Nanobody variants against a SymE-like toxin domain

The target was the Toxin SymE-like domain-containing protein from Enterobacterales: MSIQAAFYQGELPALTLTGRELAQAGFTANTLFRISLYRNGLILTRLDEDTDIAALLAELDGHDREGADWIRENGELYLAGDWLTRSGLPGQSLNIELLPGKIIIIRAEVGTMLA

The starting nanobody, numbered sequentially rather than by an antibody scheme, was: QVQLQESGGGLVQAGGSLRLSCAASGSSYRPLSTDWDRQAPGKQRELVATIYYQGGIEYADSVKGRFTISRDNAKNTVYLQMNSLKPEDTAVYYCNAYYIEGGGYLRRYWGQGTQVTVSS

Predicted complex (target, then binder):
């Protein structure tokens, strides 16, 4: 199976990622992941037992370029609202790179800038 | 909407013990952290103890060895066990917690506080 991405073009944009590959990369149901806003997209990072939660909270409290969310109970990774809009991804073809504990989502035409 | 409710405060003699509870409702997910803070009359609020989502724990130096923070995830409740209480521990104790709300935003919720009074 491959990872599936679906946009919703309602009143607020939403992006849903699904697929067995999410759990295989460590994005399992009811776990926490970090959302990092990058100029051409998003970087999603699984939080593990070694994550410095105090530092994460300090970054999140600023609401600057970092956020966090939960993998849903059904295994779905859901992104909505301001983070998605600020990413510039709505309405674009996506390049989704899946790495252990990390997902990189960028507009397909600018995939080389996220290293 | 997250609601936090403290309980377990009261009057106790110096050297005694109390157990505070902070019960949470209104979220399907655990908080990223839960803190106990306290504020004595005429003083600034100070952090007493923190328990993090992954189980990490921090204490203020003034309570190390006497206070223990813990949680029961099944009950959505965080506890503060306070032993060897001193008059200087007299304060209103507040729980507060950081949650991830819809859209990936961090939000902090506070309880109303519970009075702890330690008499000499």
């Amino acid at each position: 199976m491959s990872i599936q991405a679906a946009f919703y073009q309602g009143e607020l944009p939403a992006l849903t990622l699904t697929g067995r590959e999410l759990a295989q990369a460590g994005f399992t149901a009811n776990t926490l992941f970090r959302i990092s806003l990058y100029r051409n997209g998003l970087i999603l990072t699984r939080l593990d037992e070694d994550t410095d939660i105090a530092a994460l909270l300090a970054e999140l409290d600023g609401h600057d370029r970092e956020g966090a969310d939960w993998i849903r109970e059904n295994g779905e990774l859901y992104l909505a609202g301001d983070w998605l809009t600020r990413s510039g991804l709505p309405g674009q073809s996506l390049n989704i790179e899946l790495l252990p504990g990390k997902i990189i989502i960028i507009r397909a035409e600018v995939g080389t800038m996220l290293a | 909407q997250v609601q936090l409710q403290e309980s377990g405060g009261g009057l106790v003699q110096a050297g005694g013990s109390l157990r505070l509870s902070c019960a949470a409702s209104g979220s399907s997910y655990r908080p990223l952290s839960t803190d106990w803070d306290r504020q004595a009359p005429g003083k600034q609020r100070e952090l007493v103890a923190t328990i993090y989502y992954q189980g990490g724990i921090e204490y203020a130096d003034s309570v190390k060895g006497r206070f223990t923070i813990s949680r029961d995830n099944a009950k959505n409740t965080v506890y503060l066990q306070m032993n060897s209480l001193k008059p200087e521990d007299t304060a209103v104790y507040y729980c507060n917690a950081y949650y991830i709300e819809g859209g990936g935003y961090l939000r902090r919720y506070w309880g109303q506080g519970t009075q702890v009074t330690v008499s000499s």

All structures and effects on binding described here were computed, and none was measured.

Variant 1. Arg30Phe + Ile100Tyr + Gly103Trp was predicted to weaken binding greatly relative to the starting design, which served as the first template. Binder Ile100, in CDR3, had rested on the target strand at Ala68, Asp69 and Trp70. Arg30 in CDR1 had only grazed target Trp70, and Gly103 in CDR3 had brushed target Asp69, Ala80 and Trp83. The variant had no reliable docked position. Three added aromatic rings may have crowded the strand, but the effect could not be assigned to any one.

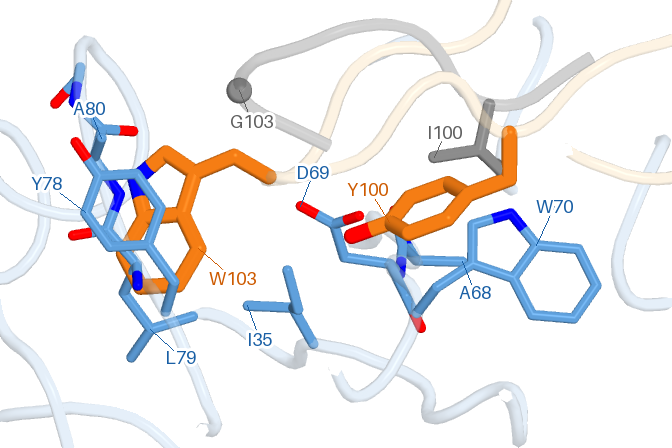
Gly103Trp and Ile100Tyr, laid onto the template's pose near target Ala68, Asp69, Trp70 and Ala80, with old side chains gray, new ones orange and target residues blue. Each close-up shows one of several predicted models, with close polar atoms joined by dashes; the description keeps to bonds found in a majority of the models.

Variant 2. Leu32Gln came out far behind in the prediction. In the template, this CDR1 leucine lay against the target's own Leu32 and its helical Leu57, whereas the variant could not be placed with confidence. Glutamine is similar in size but ends in an amide that needs hydrogen-bond partners. Leucines offer none through their side chains, so polarity was the likely problem.

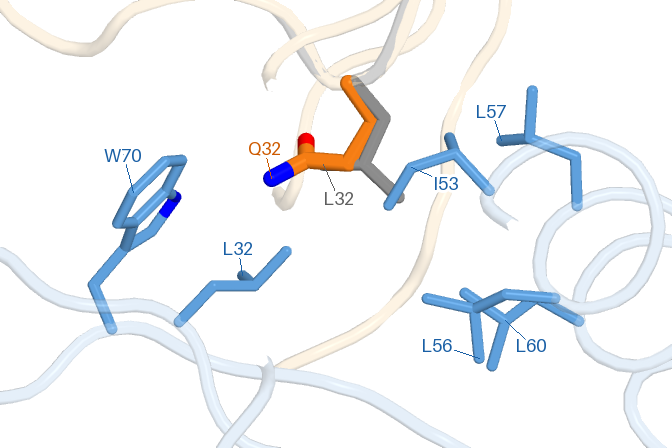
Leu32Gln, overlaid on the template's pose, with target Leu32, Leu57 and Trp70.

Variant 3. Tyr29Asp + Ile100Trp was expected to be a much weaker binder. Binder Tyr29, in CDR1, and Ile100 had both leaned on target Trp70, and no convincing complex emerged once they were replaced. Aspartate put a charge where a ring had been, while tryptophan may have been too large for the space beside target Ala68 and Asp69. Either could have been responsible.

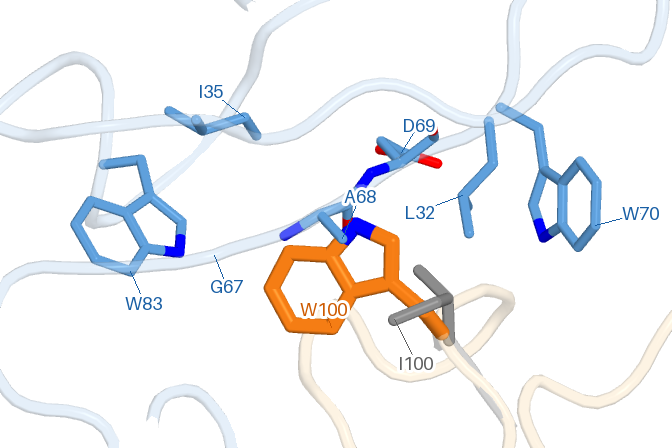
Ile100Trp, superimposed on the template's pose, beside target Ala68, Asp69 and Trp70.

Variant 4. Tyr29His + Gln54Arg + Ile100Lys was predicted to be strongly deleterious. Binder Gln54, in CDR2, had touched Ile53 on the target helix, while the other two positions met the Trp70 strand. The model settled on no dependable arrangement. Lysine at 100 might have seemed a match for target Asp69, but it also put a charge into a spot that isoleucine had filled with hydrocarbon, a plausible though unisolated cause.

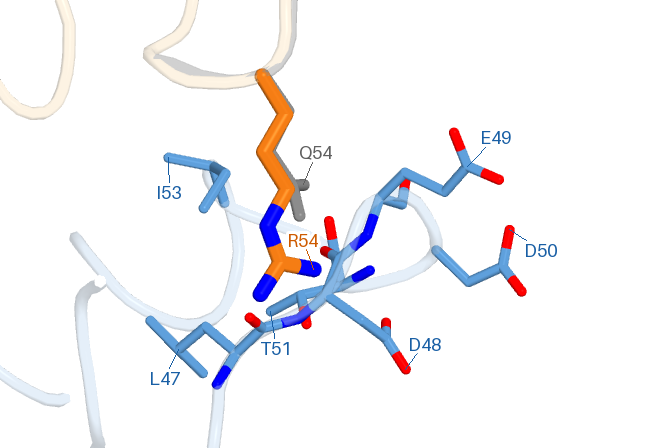
Gln54Arg, laid onto the template's pose, near target Asp48, Glu49 and Ile53.

Variant 5. With Tyr52Val + Gln54Leu + Gly104Lys, the design fell far behind in the prediction. Binder Tyr52, in CDR2, had covered Ile53, Ala54 and Leu57 of the target helix, and Gly104 in CDR3 had made a main-chain hydrogen bond with target Ala68. The variant's placement was too uncertain to show new contacts. Valine probably covered less of the helix than the ring had, although the leucine or lysine could also have contributed.

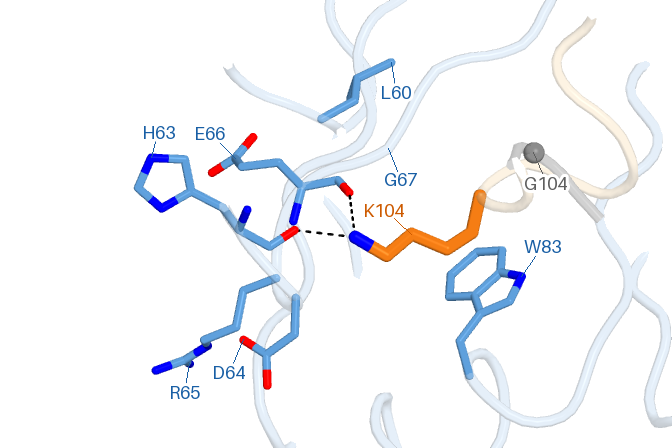
Gly104Lys with target Asp64, Glu66, Gly67 and Trp83.

Variant 6. Tyr52Phe was predicted to be neutral, and the template was retained. The phenylalanine still lay on target Ile53 and Ala54 but no longer reached Leu57, while binder Leu32 picked up a contact with target Trp70. The tyrosine hydroxyl therefore seemed dispensable, with the ring doing the useful work on this nonpolar stretch of helix.

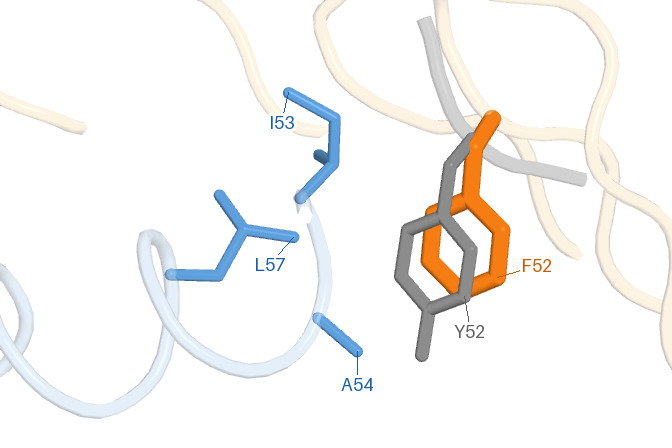
Tyr52Phe beside target Ile53, Ala54 and Leu57.

Variant 7. Tyr29Met + Leu32Phe was predicted to weaken binding sharply. The template's contacts, from Tyr29 to target Trp70 and from Leu32 to target Leu32 and Leu57, gave way to a complex that could not be modelled reliably. Both replacements were hydrophobic, so that property alone was evidently not enough. A rigid ring may have fitted poorly at 32, though the methionine was not tested separately.

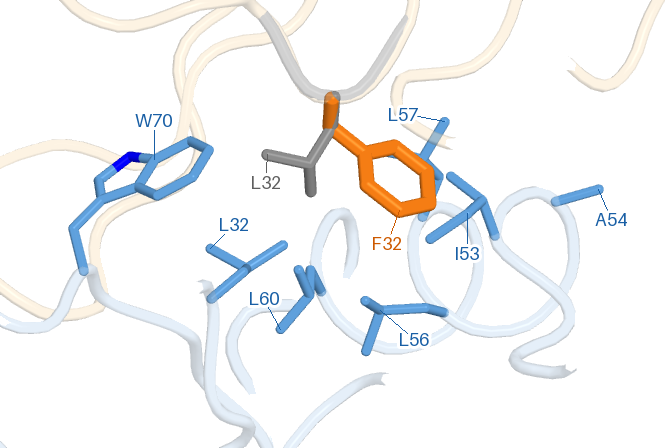
Leu32Phe, overlaid on the template's pose, among target Leu32, Ile53, Leu57 and Trp70.

Variant 8. Tyr29Ser left predicted binding essentially unchanged and was not carried forward. The short serine made no lasting contact with the target, giving up the tyrosine's packing on Trp70, while binder Leu32 came into contact with that tryptophan. This suggested that the ring at 29 contributed little, or that the leucine made up for it.

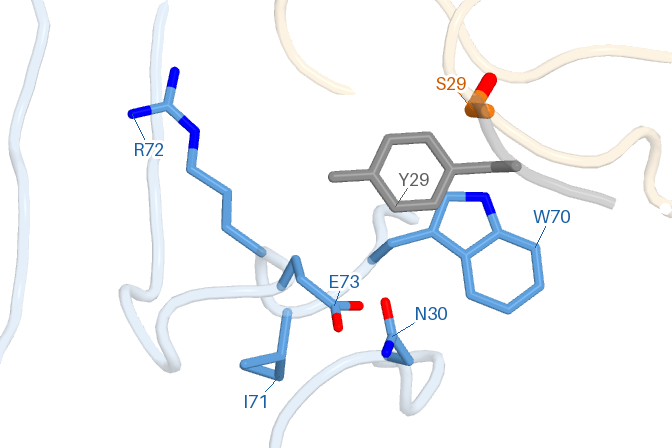
Tyr29Ser near target Asn30, Trp70 and Ile71.

Variant 9. Tyr29Arg + Tyr52Phe came out about level in the prediction, so the starting design remained the template. Arginine lay on target Trp70 as tyrosine had, which suits a long side chain whose flat, charged tip can rest against an aromatic ring. Binder Phe52 again touched target Ile53 and Ala54 without reaching Leu57.

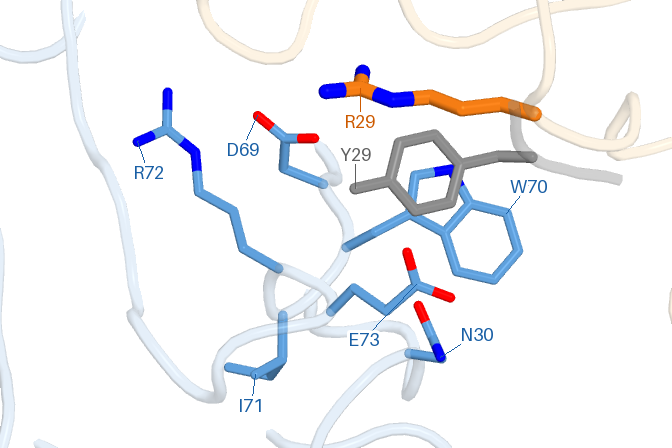
Tyr29Arg with target Asn30, Trp70 and Ile71.

Variant 10. Ile100Asp was expected to be a far weaker binder. In place of the isoleucine's packing on target Ala68, Asp69 and Trp70, there was no trustworthy binding mode. Aspartate removed nonpolar surface and brought a negative charge close to the target's Asp69. As a lone mutation, it showed that this position was sensitive in its own right.

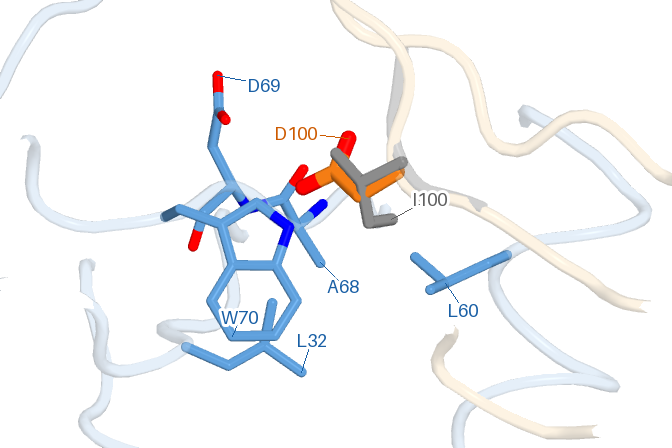
Ile100Asp, superimposed on the template's pose, next to target Ala68, Asp69 and Trp70.

Variant 11. Ser33Gly + Tyr52Ile + Ile100Arg was predicted to be highly deleterious. Binder Ser33, in CDR1, had made only marginal contact with target Leu57, but the other mutations replaced the ring on the target helix and the aliphatic side chain on the strand. No well-defined complex resulted. As with lysine, a positive charge at 100 brought no evident benefit from nearby target Asp69, although the accompanying mutations clouded that reading.

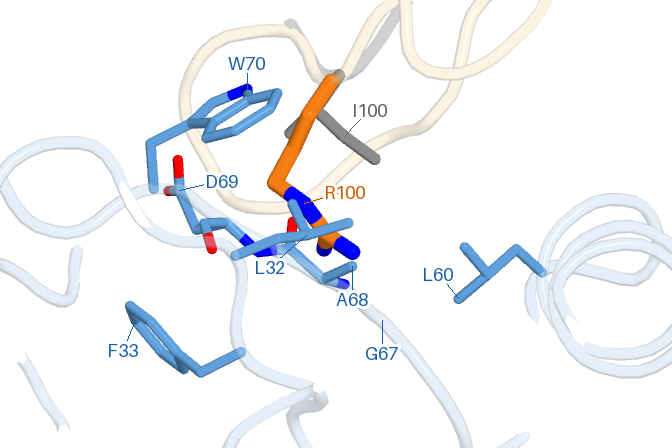
Ile100Arg, laid onto the template's pose, near target Ala68, Asp69 and Trp70.

Variant 12. Gln54Tyr + Tyr98Arg + Ile100Leu was predicted to strengthen binding and became the template. Binder Tyr54 kept the glutamine's contact with target Ile53 and spread onto the loop residues Asp48, Glu49 and Thr51. In CDR3, Arg98 stayed against target Leu57 and added a salt bridge to Asp61 on the same helix. Leu100 preserved the isoleucine's contacts with the strand, and binder Leu32 gained one with target Trp70. The broader ring and the charge pair were the likeliest sources of the gain, but neither was isolated.

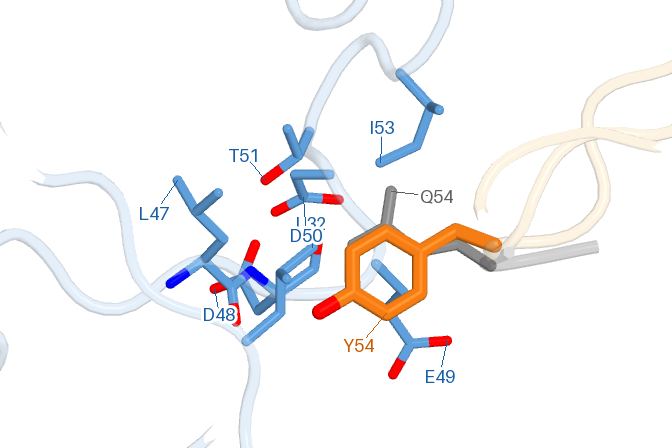
Gln54Tyr with target Asp48, Glu49, Thr51 and Ile53.

Variant 13. Tyr53Lys came out well behind the new template in the prediction, by a large margin. The CDR2 tyrosine had packed against target Trp70. Lysine also touched Trp70 and formed a salt bridge with target Asp69, but the nanobody now sat differently on the target. That salt bridge thus belonged to a less favorable arrangement, suggesting that the original one suited an uncharged side chain at 53.

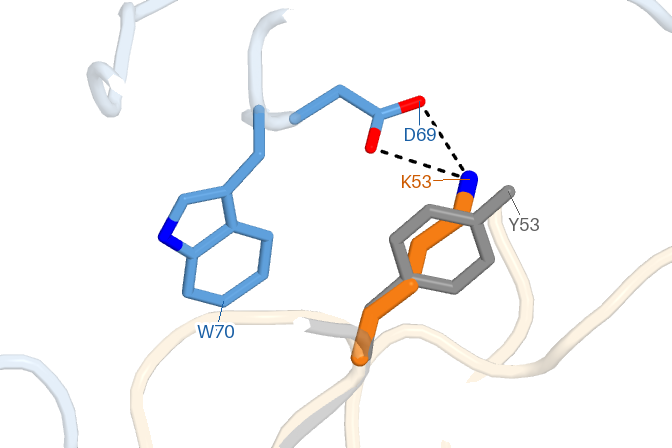
Tyr53Lys with target Asp69 and Trp70, the old binder being laid onto the new pose.

Variant 14. Leu32Tyr + Leu100Asn + Gly103Ser was predicted to weaken binding severely. In the template, binder Leu32 touched target Leu32, Leu57 and Trp70, Leu100 lay along the strand, and the Gly103 backbone was hydrogen-bonded to target Trp83. The variant could not be docked with any certainty. Replacing both leucines with more polar residues probably disrupted the hydrophobic center of the interface, while the serine's part remained unknown.

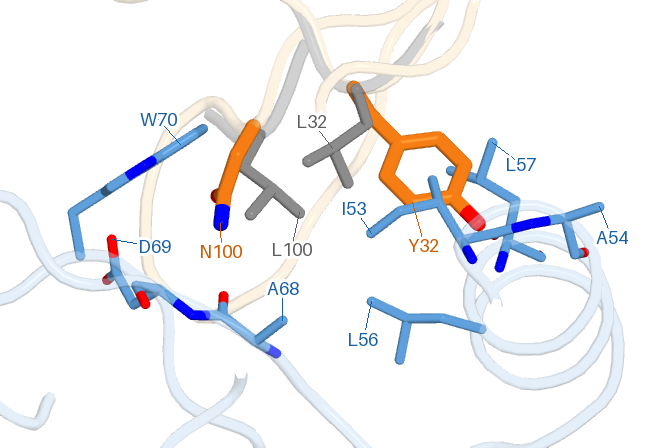
Leu32Tyr and Leu100Asn, overlaid on the template's pose, with target Leu57, Ala68, Asp69 and Trp70.

Variant 15. Tyr29Arg, this time alone, was predicted to be beneficial and was carried into the template. The arginine kept the tyrosine's packing on target Trp70 and added hydrogen bonds to target Asn30 and the backbone of Ile71. Binder Tyr53 also gained a hydrogen bond to Trp70. Arginine's reach and hydrogen-bond donors appeared to suit these strands. The same mutation had only packed on Trp70 in variant 9, so its value seemed to depend on the rest of the binder.

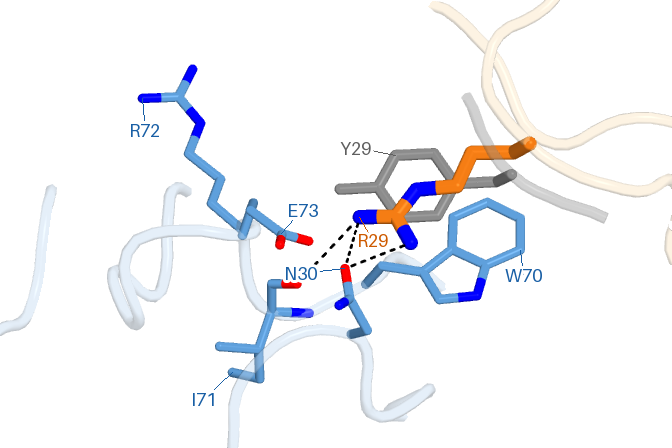
Tyr29Arg beside target Asn30, Trp70 and Ile71.

Variant 16. Ser33Met + Gly104His was expected to be a weaker binder than the template. Methionine packed against target Leu57, which serine had hardly reached. Histidine traded the glycine's main-chain bond to target Ala68 for contact with Asp64 and Trp83 and a hydrogen bond to Arg86. Elsewhere, binder Tyr53 gained packing and a backbone-directed hydrogen bond at target Asn30, and Tyr54 bonded to the backbone of target Leu32. However, binder Arg29 lost its hydrogen bonds to target Asn30 and Ile71, and Tyr52 came off Leu57. The added bulk may have shifted the loops at a cost greater than the new contacts repaid.

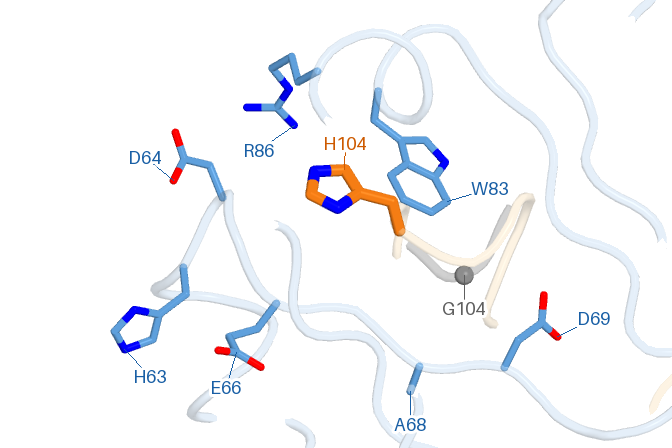
Gly104His with target Asp64, Trp83 and Arg86.

Variant 17. Tyr53Ile + Gly104Phe came out ahead in the prediction and replaced the template. Binder Ile53 kept the tyrosine's packing on target Ile53 and Trp70, without its hydrogen bond. Phe104 settled among target Ile35, Leu37 and Trp83 and along the stretch from Asp64 to Gly67. The main-chain bond to target Ala68 passed from position 104 to binder Gly103, whose backbone also bonded to Asp69, while Arg98 lost its packing on target Leu57. Filling a hydrophobic pocket that the histidine had not reached was a plausible source of the gain, though the two mutations were not separated.

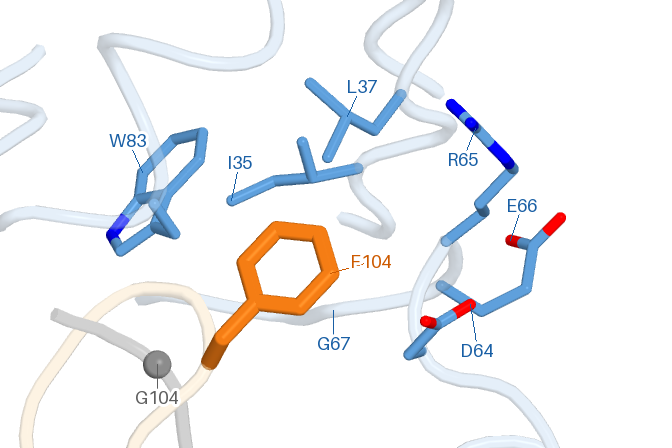
Gly104Phe among target Ile35, Leu37, Asp64 to Gly67 and Trp83.

The best design overall was variant 17, which carried Tyr29Arg + Tyr53Ile + Gln54Tyr + Tyr98Arg + Ile100Leu + Gly104Phe. Its interface was modelled with confidence, and it was expected to be a much stronger binder than the starting nanobody.

Its sequence was: QVQLQESGGGLVQAGGSLRLSCAASGSSRRPLSTDWDRQAPGKQRELVATIYIYGGIEYADSVKGRFTISRDNAKNTVYLQMNSLKPEDTAVYYCNARYLEGGFYLRRYWGQGTQVTVSS

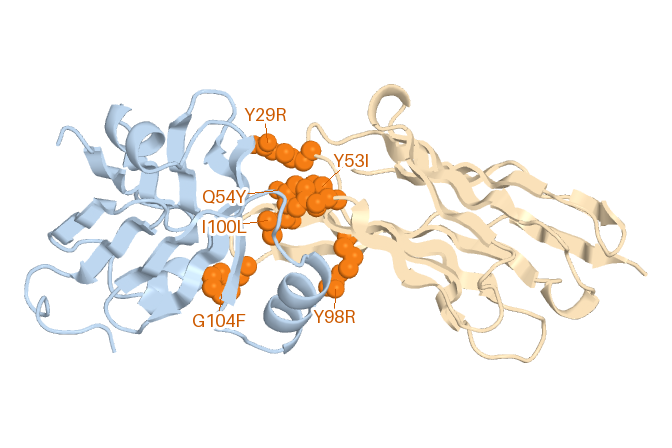
The whole final complex, with the target pale blue, the binder pale orange and the side chains that differ from the start as orange spheres.

Overall, the predictions favored a hydrophobic center spanning the target's Ile53 to Leu60 helix and its Ala68 to Trp70 strand. On the binder, that meant leucine at 32, leucine or isoleucine at 100, tyrosine or phenylalanine at 52, and isoleucine or tyrosine at 53. The unmutated binder residues Tyr105 and Leu106 completed the surface, the first against target Gly81, Asp82 and Trp83 and the second against Leu57 and Leu60. Around this center, the favored designs had Arg29 hydrogen-bonding to target Asn30 and Ile71, Tyr54 on the Asp48 to Thr51 loop, Arg98 paired with Asp61, and Phe104 beside Ile35, Leu37 and Trp83, with the Gly103 backbone bonded to the strand. Of these gains, only that of Arg29 was isolated.

The predictions most clearly disfavored glutamine at binder position 32, aspartate at 100 and lysine at 53, each tested alone. Combined mutations also argued, less firmly, against rings at 32, aromatic, polar or basic residues at 100, loss of the ring at 52, and lysine or histidine at 104. Positive charge was favored at 29 and 98, where it found partners while the hydrophobic center stayed intact, but not at the positions tried next to target Asp69.